Target, a STAS/SEC14 domain-containing protein from Burkholderiales: MERHIINPNCVALRDGSASFTFIRLKPGLLRVDVRGVDAGQFGTATLDELRMEVMRYQPLELYIHTDDSVSVTVPVAEEWTRFFAQHRTSLKRVWVYAGSKLMNLTVAIAQHRSQTGNLIQIFSDSELFEDALQRALA

Starting binder, a 66-residue minibinder: MEREERRRVIREIFVSALPLAREIARETGNEEFAIAARFLERFLALLEENPSLYDNPDRVLERLLQ

In silico complex, binder last:
């Protein structure tokens, strides 16, 4: 697993063809671009990046983009939803684009099992997700 | 990730999701999870016949949703 600082507002974590790119669009607004398959090989590194961002710029608006290449195991998704539940007072919103039905199902299972309720909003329409992000930037 | 390893991970995601979807459906009566469990059952049966379906799982899930 490799960590790359692309610029002061952009960090990428890579392991083979899988990657997480953390993009600070402005203080308190973070975009995360995900590619490939996460079976747990990133350990704590992905959520450690997110934890540092939450501590620095809470309340945080979080926009996670998972294209149709992305699949994650249920335990990985549950670690993320548990993190969101633990930091609920520090997260203004968590919006996720799910580019595949499998990803959508995996997140739904993780939400239920972590008892996060309606903390996470899932978009299946890419344009609606990007429009919502653009409105948040304005 | 290698094609065969990717297929194995995707298969494990489906295999682990099926009993969880069933459990949630029983515990809550939520039809969405009951529907998901039935689709996962059909999909896994198809995959026993044709493992290449793991290459495009969403296409197979879309067909089963009809």
């Amino acid at each position: 697993m490799e960590r790359h600082i692309i610029n002061p507002n952009c960090v990428a974590l890579r392991d083979g063809s899988a990657s997480f790119t953390f993009i600070r669009l402005k203080p308190g607004l973070l975009r995360v671009d995900v590619r490939g398959v996460d079976a747990g090989q990133f350990g704590t590194a992905t959520l450690d990046e997110l934890r540092m961002e939450v501590m620095r710029y809470q309340p945080l608006e979080l926009y996670i983009h998972t294209d149709d290449s992305v699949s994650v195991t249920v335990p990985v998704a549950e670690e993320w939803t548990r993190f969101f539940a633990q930091h609920r007072t520090s997260l203004k919103r968590v919006w996720v684009y799910a580019g595949s039905k499998l990803m959508n199902l995996t997140v739904a299972i993780a939400q239920h099992r972590s008892q996060t309720g309606n903390l996470i909003q899932i978009f299946s329409d890419s344009e609606l997700f990007e429009d919502a992000l653009q409105r948040a930037l304005a | 990730m290698e094609r065969e390893e990717r297929r194995r991970v995707i298969r494990e995601i489906f295999v682990s999701a099926l009993p969880l979807a069933r459990e949630i459906a029983r515990e809550t009566g939520n039809e969405e999870f009951a529907i998901a469990a039935r689709f996962l059952e059909r999909f896994l049966a198809l995959l026993e016949e044709n493992p290449s379906l793991y290459d495009n799982p969403d296409r197979v899930l879309e067909r089963l949703l009809q």

The site comprises a target helix running from K101 to R113, the neighbouring S71 to V74 stretch, and loop residues V37 and A39. The binder's first helix lays I10, I13 and F14 against target L102, and L20 and I24 against I109. Its second helix meets L105, A108 and I109, and its fourth lies by S100 and K101. All structures and outcomes here are computed, and none is confirmed by experiment.

## Variant 1: E27R

Think of E27R as a predicted downgrade to binding. Binder E27, in the first helix, only grazes target H112, and the arginine variant cannot be placed reliably. Reversing the charge near target H112 and R113 may introduce repulsion. The starting binder remains the running best.

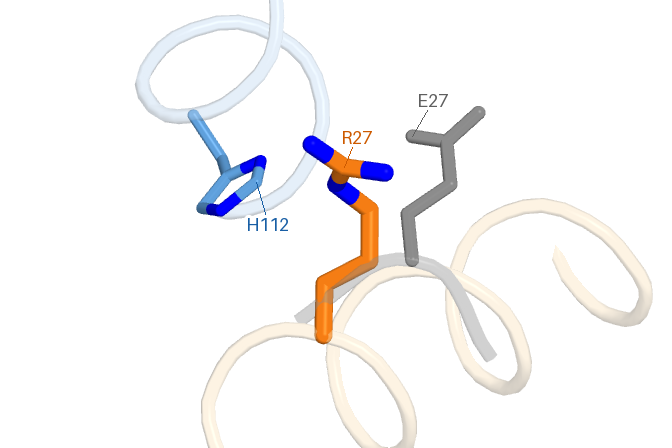
E27R beside target H112, with the old side chain gray, the new one orange and target residues blue, as in all close-ups. Here and below, any dashes link polar atoms that lie close in one sampled model; the description keeps to bonds found in a majority of the models.

## Variant 2: F14Y

The F14Y variant is predicted to bind about as tightly as the running best. Either ring rests against target L102, so the added hydroxyl appears tolerated. Binder L61 gains contact with target K101, while D58 and E62 lose some of their hold on K101 and L102. The substitution is not kept.

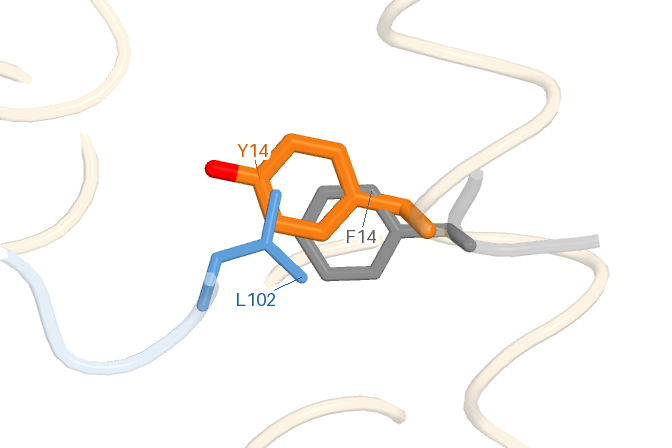
F14Y with target L102.

## Variant 3: I24V+D58N

The I24V+D58N variant's predicted affinity falls sharply. Binder I24 touches target I109 and H112, and D58 hydrogen-bonds to the backbone of K101 and L102. The variant has no dependable pose. Losing an aspartate suited to backbone amides could matter, but the two effects cannot be separated. The pair is set aside.

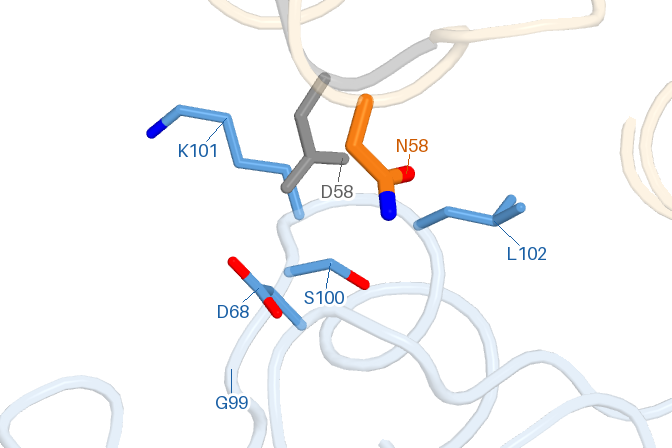
D58N with target D68 and G99 to L102.

## Variant 4: A17H

Should A17H be adopted, the target is expected to be held more tightly. The first-helix alanine scarcely reaches target I109, whereas histidine contacts V74, L102, L105 and T106 and hydrogen-bonds to T106. It probably fills spare room while satisfying the threonine hydroxyl. Although binder D58 loses its contact with S100 and its bond to the K101 backbone, this variant becomes the running best.

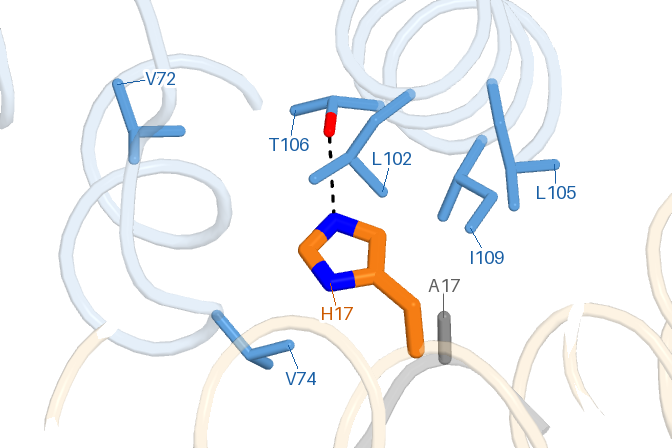
A17H among target V74, L102, L105 and T106.

## Variant 5: L61F

With L61F, predicted binding comes out about equal to the running best. The ring turns a glancing contact between the fourth helix and target K101 into a firmer one, but covering this flexible lysine seems to add little. Leucine stays.

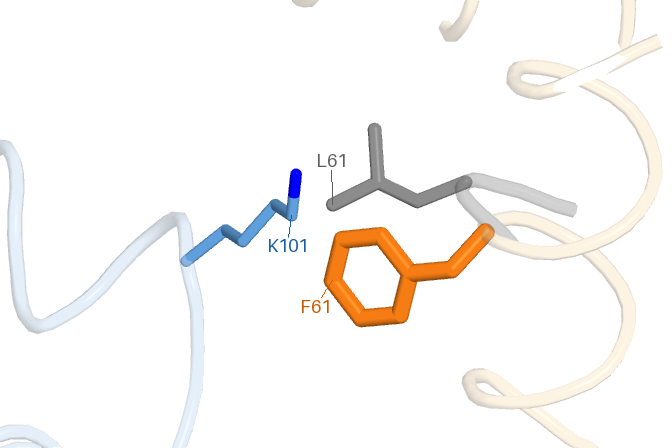
L61F beside target K101.

## Variant 6: A21H

Carrying A21H, the binder is severely impaired in predicted binding. The methyl group of A21 sits against target L105, and no trustworthy complex emerges with histidine. The ring is probably too large for the space between the helices, and alanine is retained.

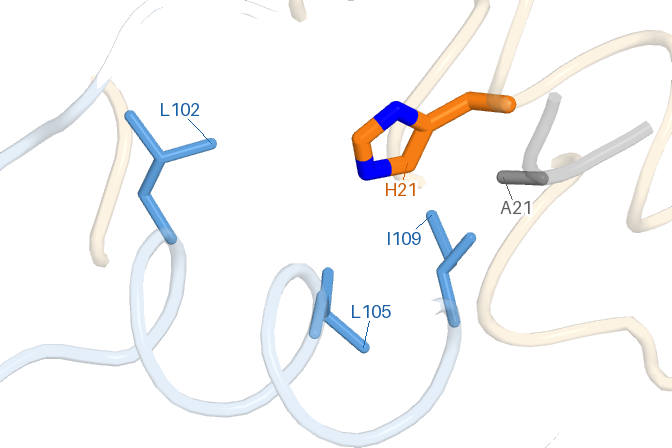
A21H with target L102, L105 and I109.

## Variant 7: I13K

Think of I13K as a large predicted downgrade. Binder I13 nestles against target S71, V72, T73 and L102, while the lysine variant finds no convincing pose. Burying a charge here without an acidic partner is likely to be costly. Isoleucine stays.

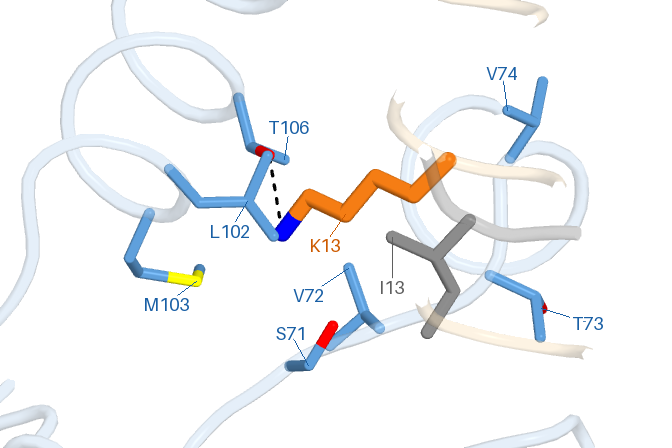
I13K with target S71 to V74 and L102.

## Variant 8: I24V+D58N

The I24V+D58N variant, now built with H17 present, is predicted to bind more tightly than the running best. Valine preserves the contacts with target I109 and H112. Binder D58 only brushes target D68 in this background, whereas N58 hydrogen-bonds to its backbone and touches S100. Binder E23 and E27 gain salt bridges to R113, and T28 meets H112.

The pair is carried forward. Its sole difference from variant 3 is A17H, which may have made the aspartate dispensable by loosening its earlier contacts.

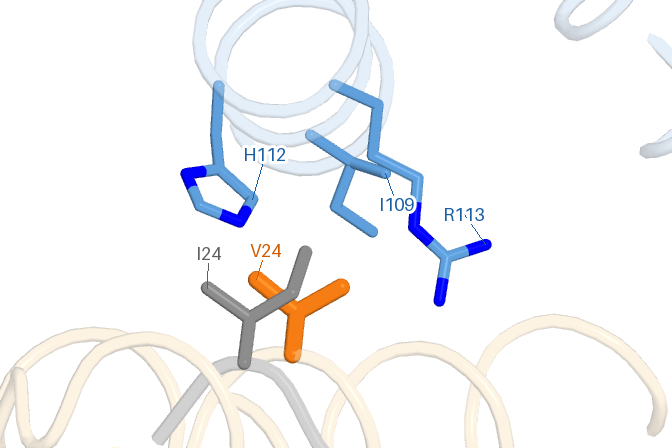
I24V with target I109, H112 and R113.

## Variant 9: I10F+A21G

The I10F+A21G variant's computed affinity drops steeply. Phenylalanine touches target V37 as isoleucine does, but glycine leaves only faint contact with L105 and I109. Binder A36 also loses L105, and the E27 salt bridge to R113 disappears. Glycine may leave a gap and weaken the helix, though F10 could contribute. Neither is kept.

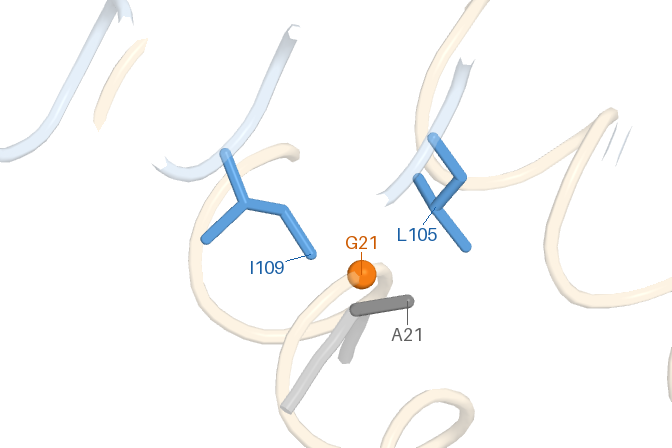
A21G with target L105 and I109.

## Variant 10: F14Y+L61F

Should F14Y+L61F be adopted, the model expects a tighter hold on the target. Y14 maintains the contact with target L102, and F61 reaches both K101 and L102, where leucine meets only L102. Each substitution was neutral alone in an earlier background, so the gain may reflect the rings acting together around L102 or the intervening changes. Both enter the running best.

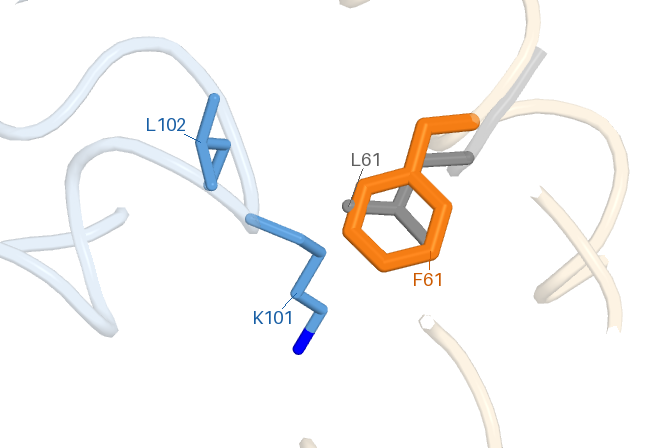
L61F with target K101 and L102.

## Variant 11: L20W+F33M+E62F

With L20W+F33M+E62F, modelled binding comes out weaker than for the running best. Tryptophan extends beyond target V74 and I109 to A77, E78 and T106, hydrogen-bonding to E78, and F62 leans on K101. However, M33 gives up the phenylalanine's contact with L105, as does neighbouring binder A36, and the bonds from E27 to H112 and from N58 to the D68 backbone vanish. These losses may outweigh the wider reach of W20. All three are dropped.

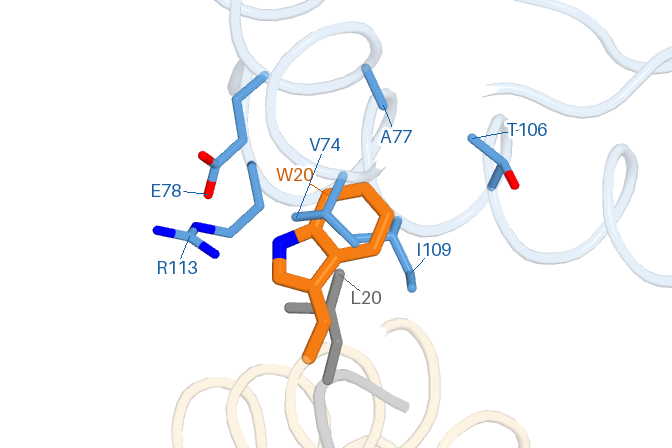
L20W with target V74, A77, E78, T106 and I109.

## Variant 12: A21P

Carrying A21P, the binder is predicted to bind less well than the running best. Proline still meets target L105, but binder H17 packs less closely with T106 and F33 loses I109. Proline lacks the amide hydrogen needed within a helix and may distort this one, so alanine remains.

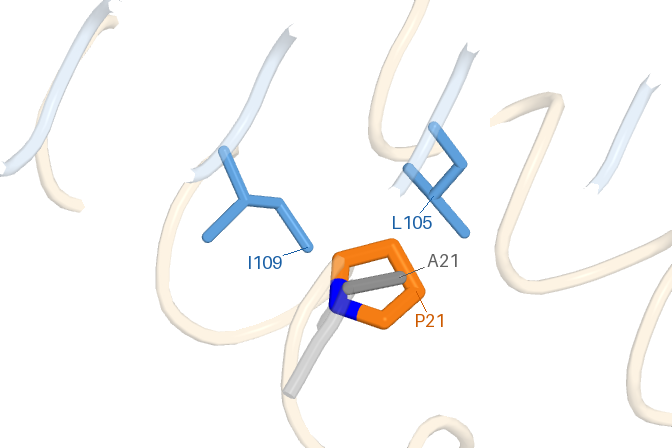
A21P with target L105 and I109.

## Variant 13: L65P

Think of L65P as neutral for predicted binding. Leucine touches target K101, and proline makes no lasting contact. At the binder's penultimate residue, both this contact and helical regularity appear expendable. The running best is unchanged.

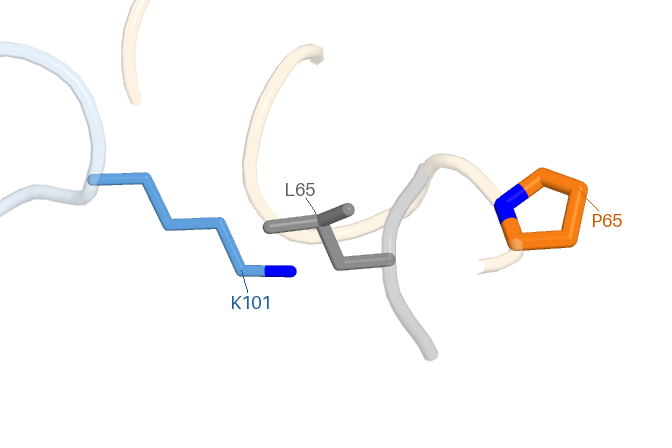
L65P near target K101.

## Variant 14: E23L+E62D

The E23L+E62D variant is predicted to bind more tightly than the running best. Binder E62 merely skims the target's G99 to K101 segment, while the shorter aspartate settles against S100 and K101 and hydrogen-bonds to the K101 backbone. This plausibly suits the exposed amides at the start of the target helix. L23 has no persistent target contact, and the salt bridges from positions 23 and 27 to R113 are lost. Both substitutions are kept, although neither is tested alone.

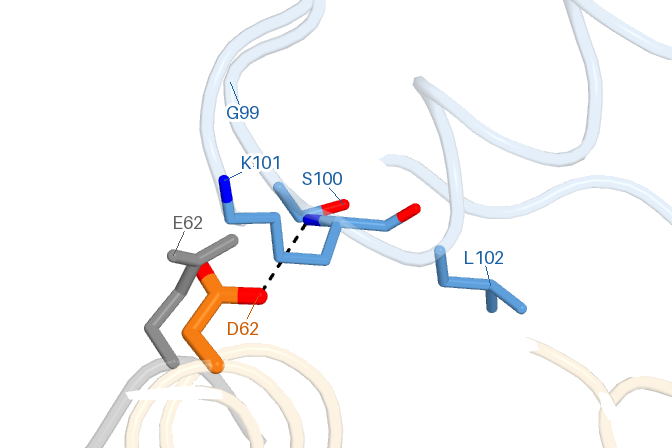
E62D with target G99 to L102.

## Variant 15: H17L+D62Y

The H17L+D62Y variant's predicted affinity decreases greatly. Leucine touches target V74 and T106, but cannot hydrogen-bond to T106 and loses the histidine's contacts with L102 and L105. Tyrosine abandons S100 and the K101 backbone. Removing these polar anchors together probably explains the fall, in unknown proportions. The pair is discarded.

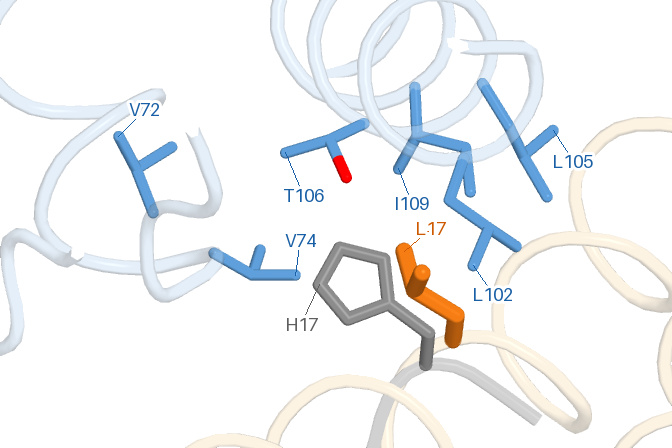
H17L with target V74, L102, L105 and T106.

## Variant 16: F33Y+F61Y+D62F

Should F33Y+F61Y+D62F be adopted, the target is predicted to be held more weakly. Y33 keeps the contacts with target L105, A108 and I109 and adds a hydrogen bond to the A108 backbone. Y61 and F62, however, both disengage from the S100 to L102 segment. That loss in the fourth helix is the likelier cause, and none of the three is kept.

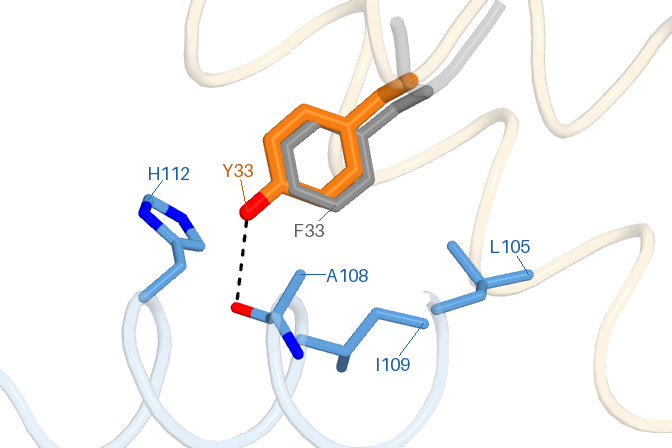
F33Y with target L105, A108, I109 and H112.

## Variant 17: P19R

With P19R, predicted binding comes out stronger than for the running best. Neither residue makes sustained contact with the target, so contacts do not explain the gain. Replacing proline may steady the first helix between interface residues H17 and L20. R19 is carried forward.

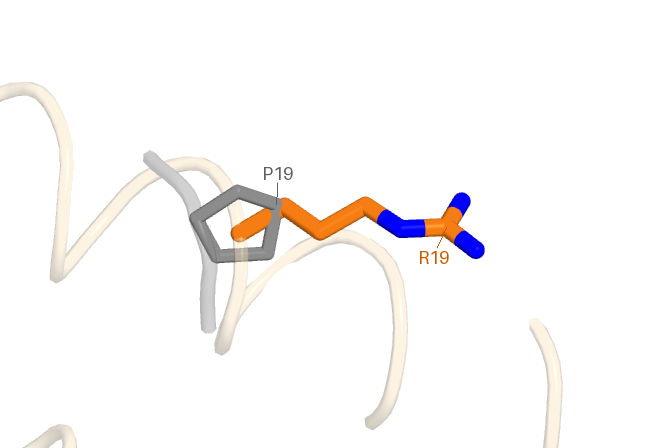
P19R, with no target residue close enough to be drawn.

## Variant 18: L65P

Carrying L65P in this newer background, the binder is essentially unchanged in predicted binding. The leucine's contact with target K101 again disappears, while the backbone of binder D62 gains a hydrogen bond to K101. The end of the chain again seems tolerant, and leucine stays.

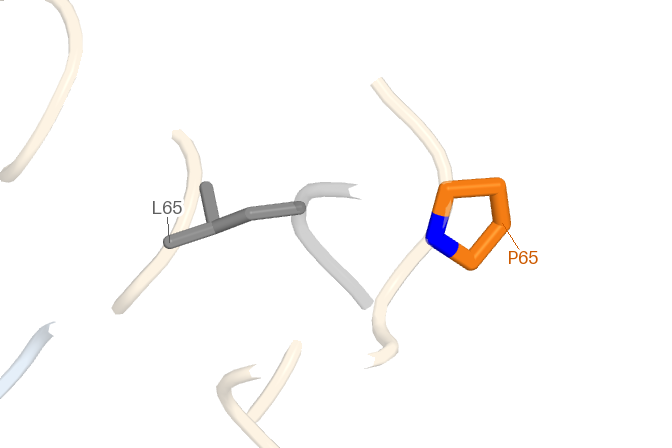
L65P, with the old binder laid onto the new pose and no target residue close enough to be drawn.

## Variant 19: R6Y+S16G+H17N

Think of R6Y+S16G+H17N as a predicted upgrade. Y6, like arginine, only grazes target V37, and G16 has less contact with V74 than serine does. Asparagine loses the histidine's packing against L105 and T106 but preserves the L102 contact and the hydrogen bond to T106. Elsewhere, binder V9 gains target A39 and N58 gains L102. Smaller residues at 16 and 17 may let the binder seat better, though no single substitution can be credited. All three are kept.

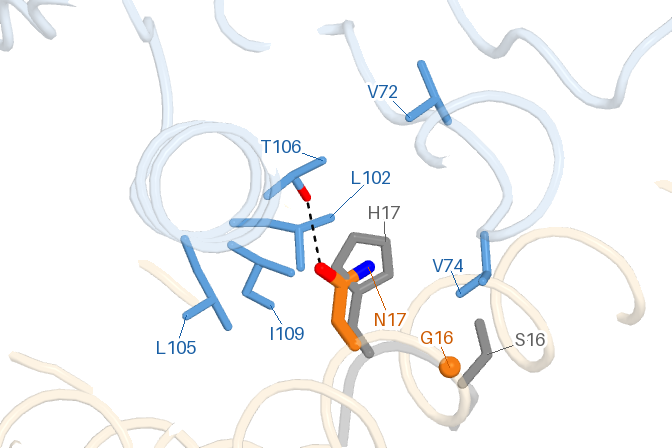
H17N and S16G with target V74, L102, L105 and T106.

## The resulting binder

Variant 19 is the best design overall, with a confidently modelled interface and far stronger predicted binding than the start. It carries R6Y+F14Y+S16G+A17N+P19R+E23L+I24V+D58N+L61F+E62D.

Final sequence: MEREEYRRVIREIYVGNLRLARLVARETGNEEFAIAARFLERFLALLEENPSLYDNPNRVFDRLLQ

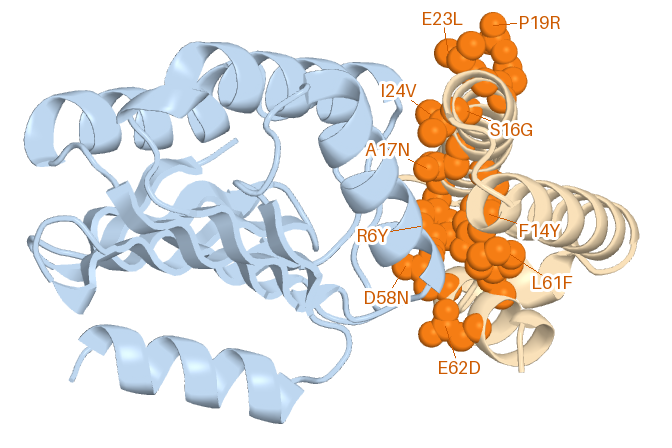
The whole final complex, with the target pale blue, the binder pale orange and side chains that differ from the start shown as orange spheres.

The predictions favor a closely fitted nonpolar face on the binder: I13 against target S71 to T73, aromatic Y14 and F61 around L102, L20 and V24 along I109, and A21, F33 and A36 over L105. Position 21 prefers alanine, since the variants with histidine, glycine or proline there all fare worse.

They also favor compact polar side chains at the anchoring positions. Histidine or asparagine at binder position 17 hydrogen-bonds to target T106, aspartate at 62 engages the K101 backbone, and asparagine at 58, helpful alongside V24 once H17 is present, bonds to the backbone of D68 and V70. Binder R59 adds a salt bridge to D68, whereas salt bridges to R113 appear dispensable and position 65 tolerates change.

The models argue against positive charge at binder positions 13 and 27 and against proline at 19 or 21. With less certainty, because these occur only in combinations, they also disfavor leucine at 17 and aromatic rings at 62.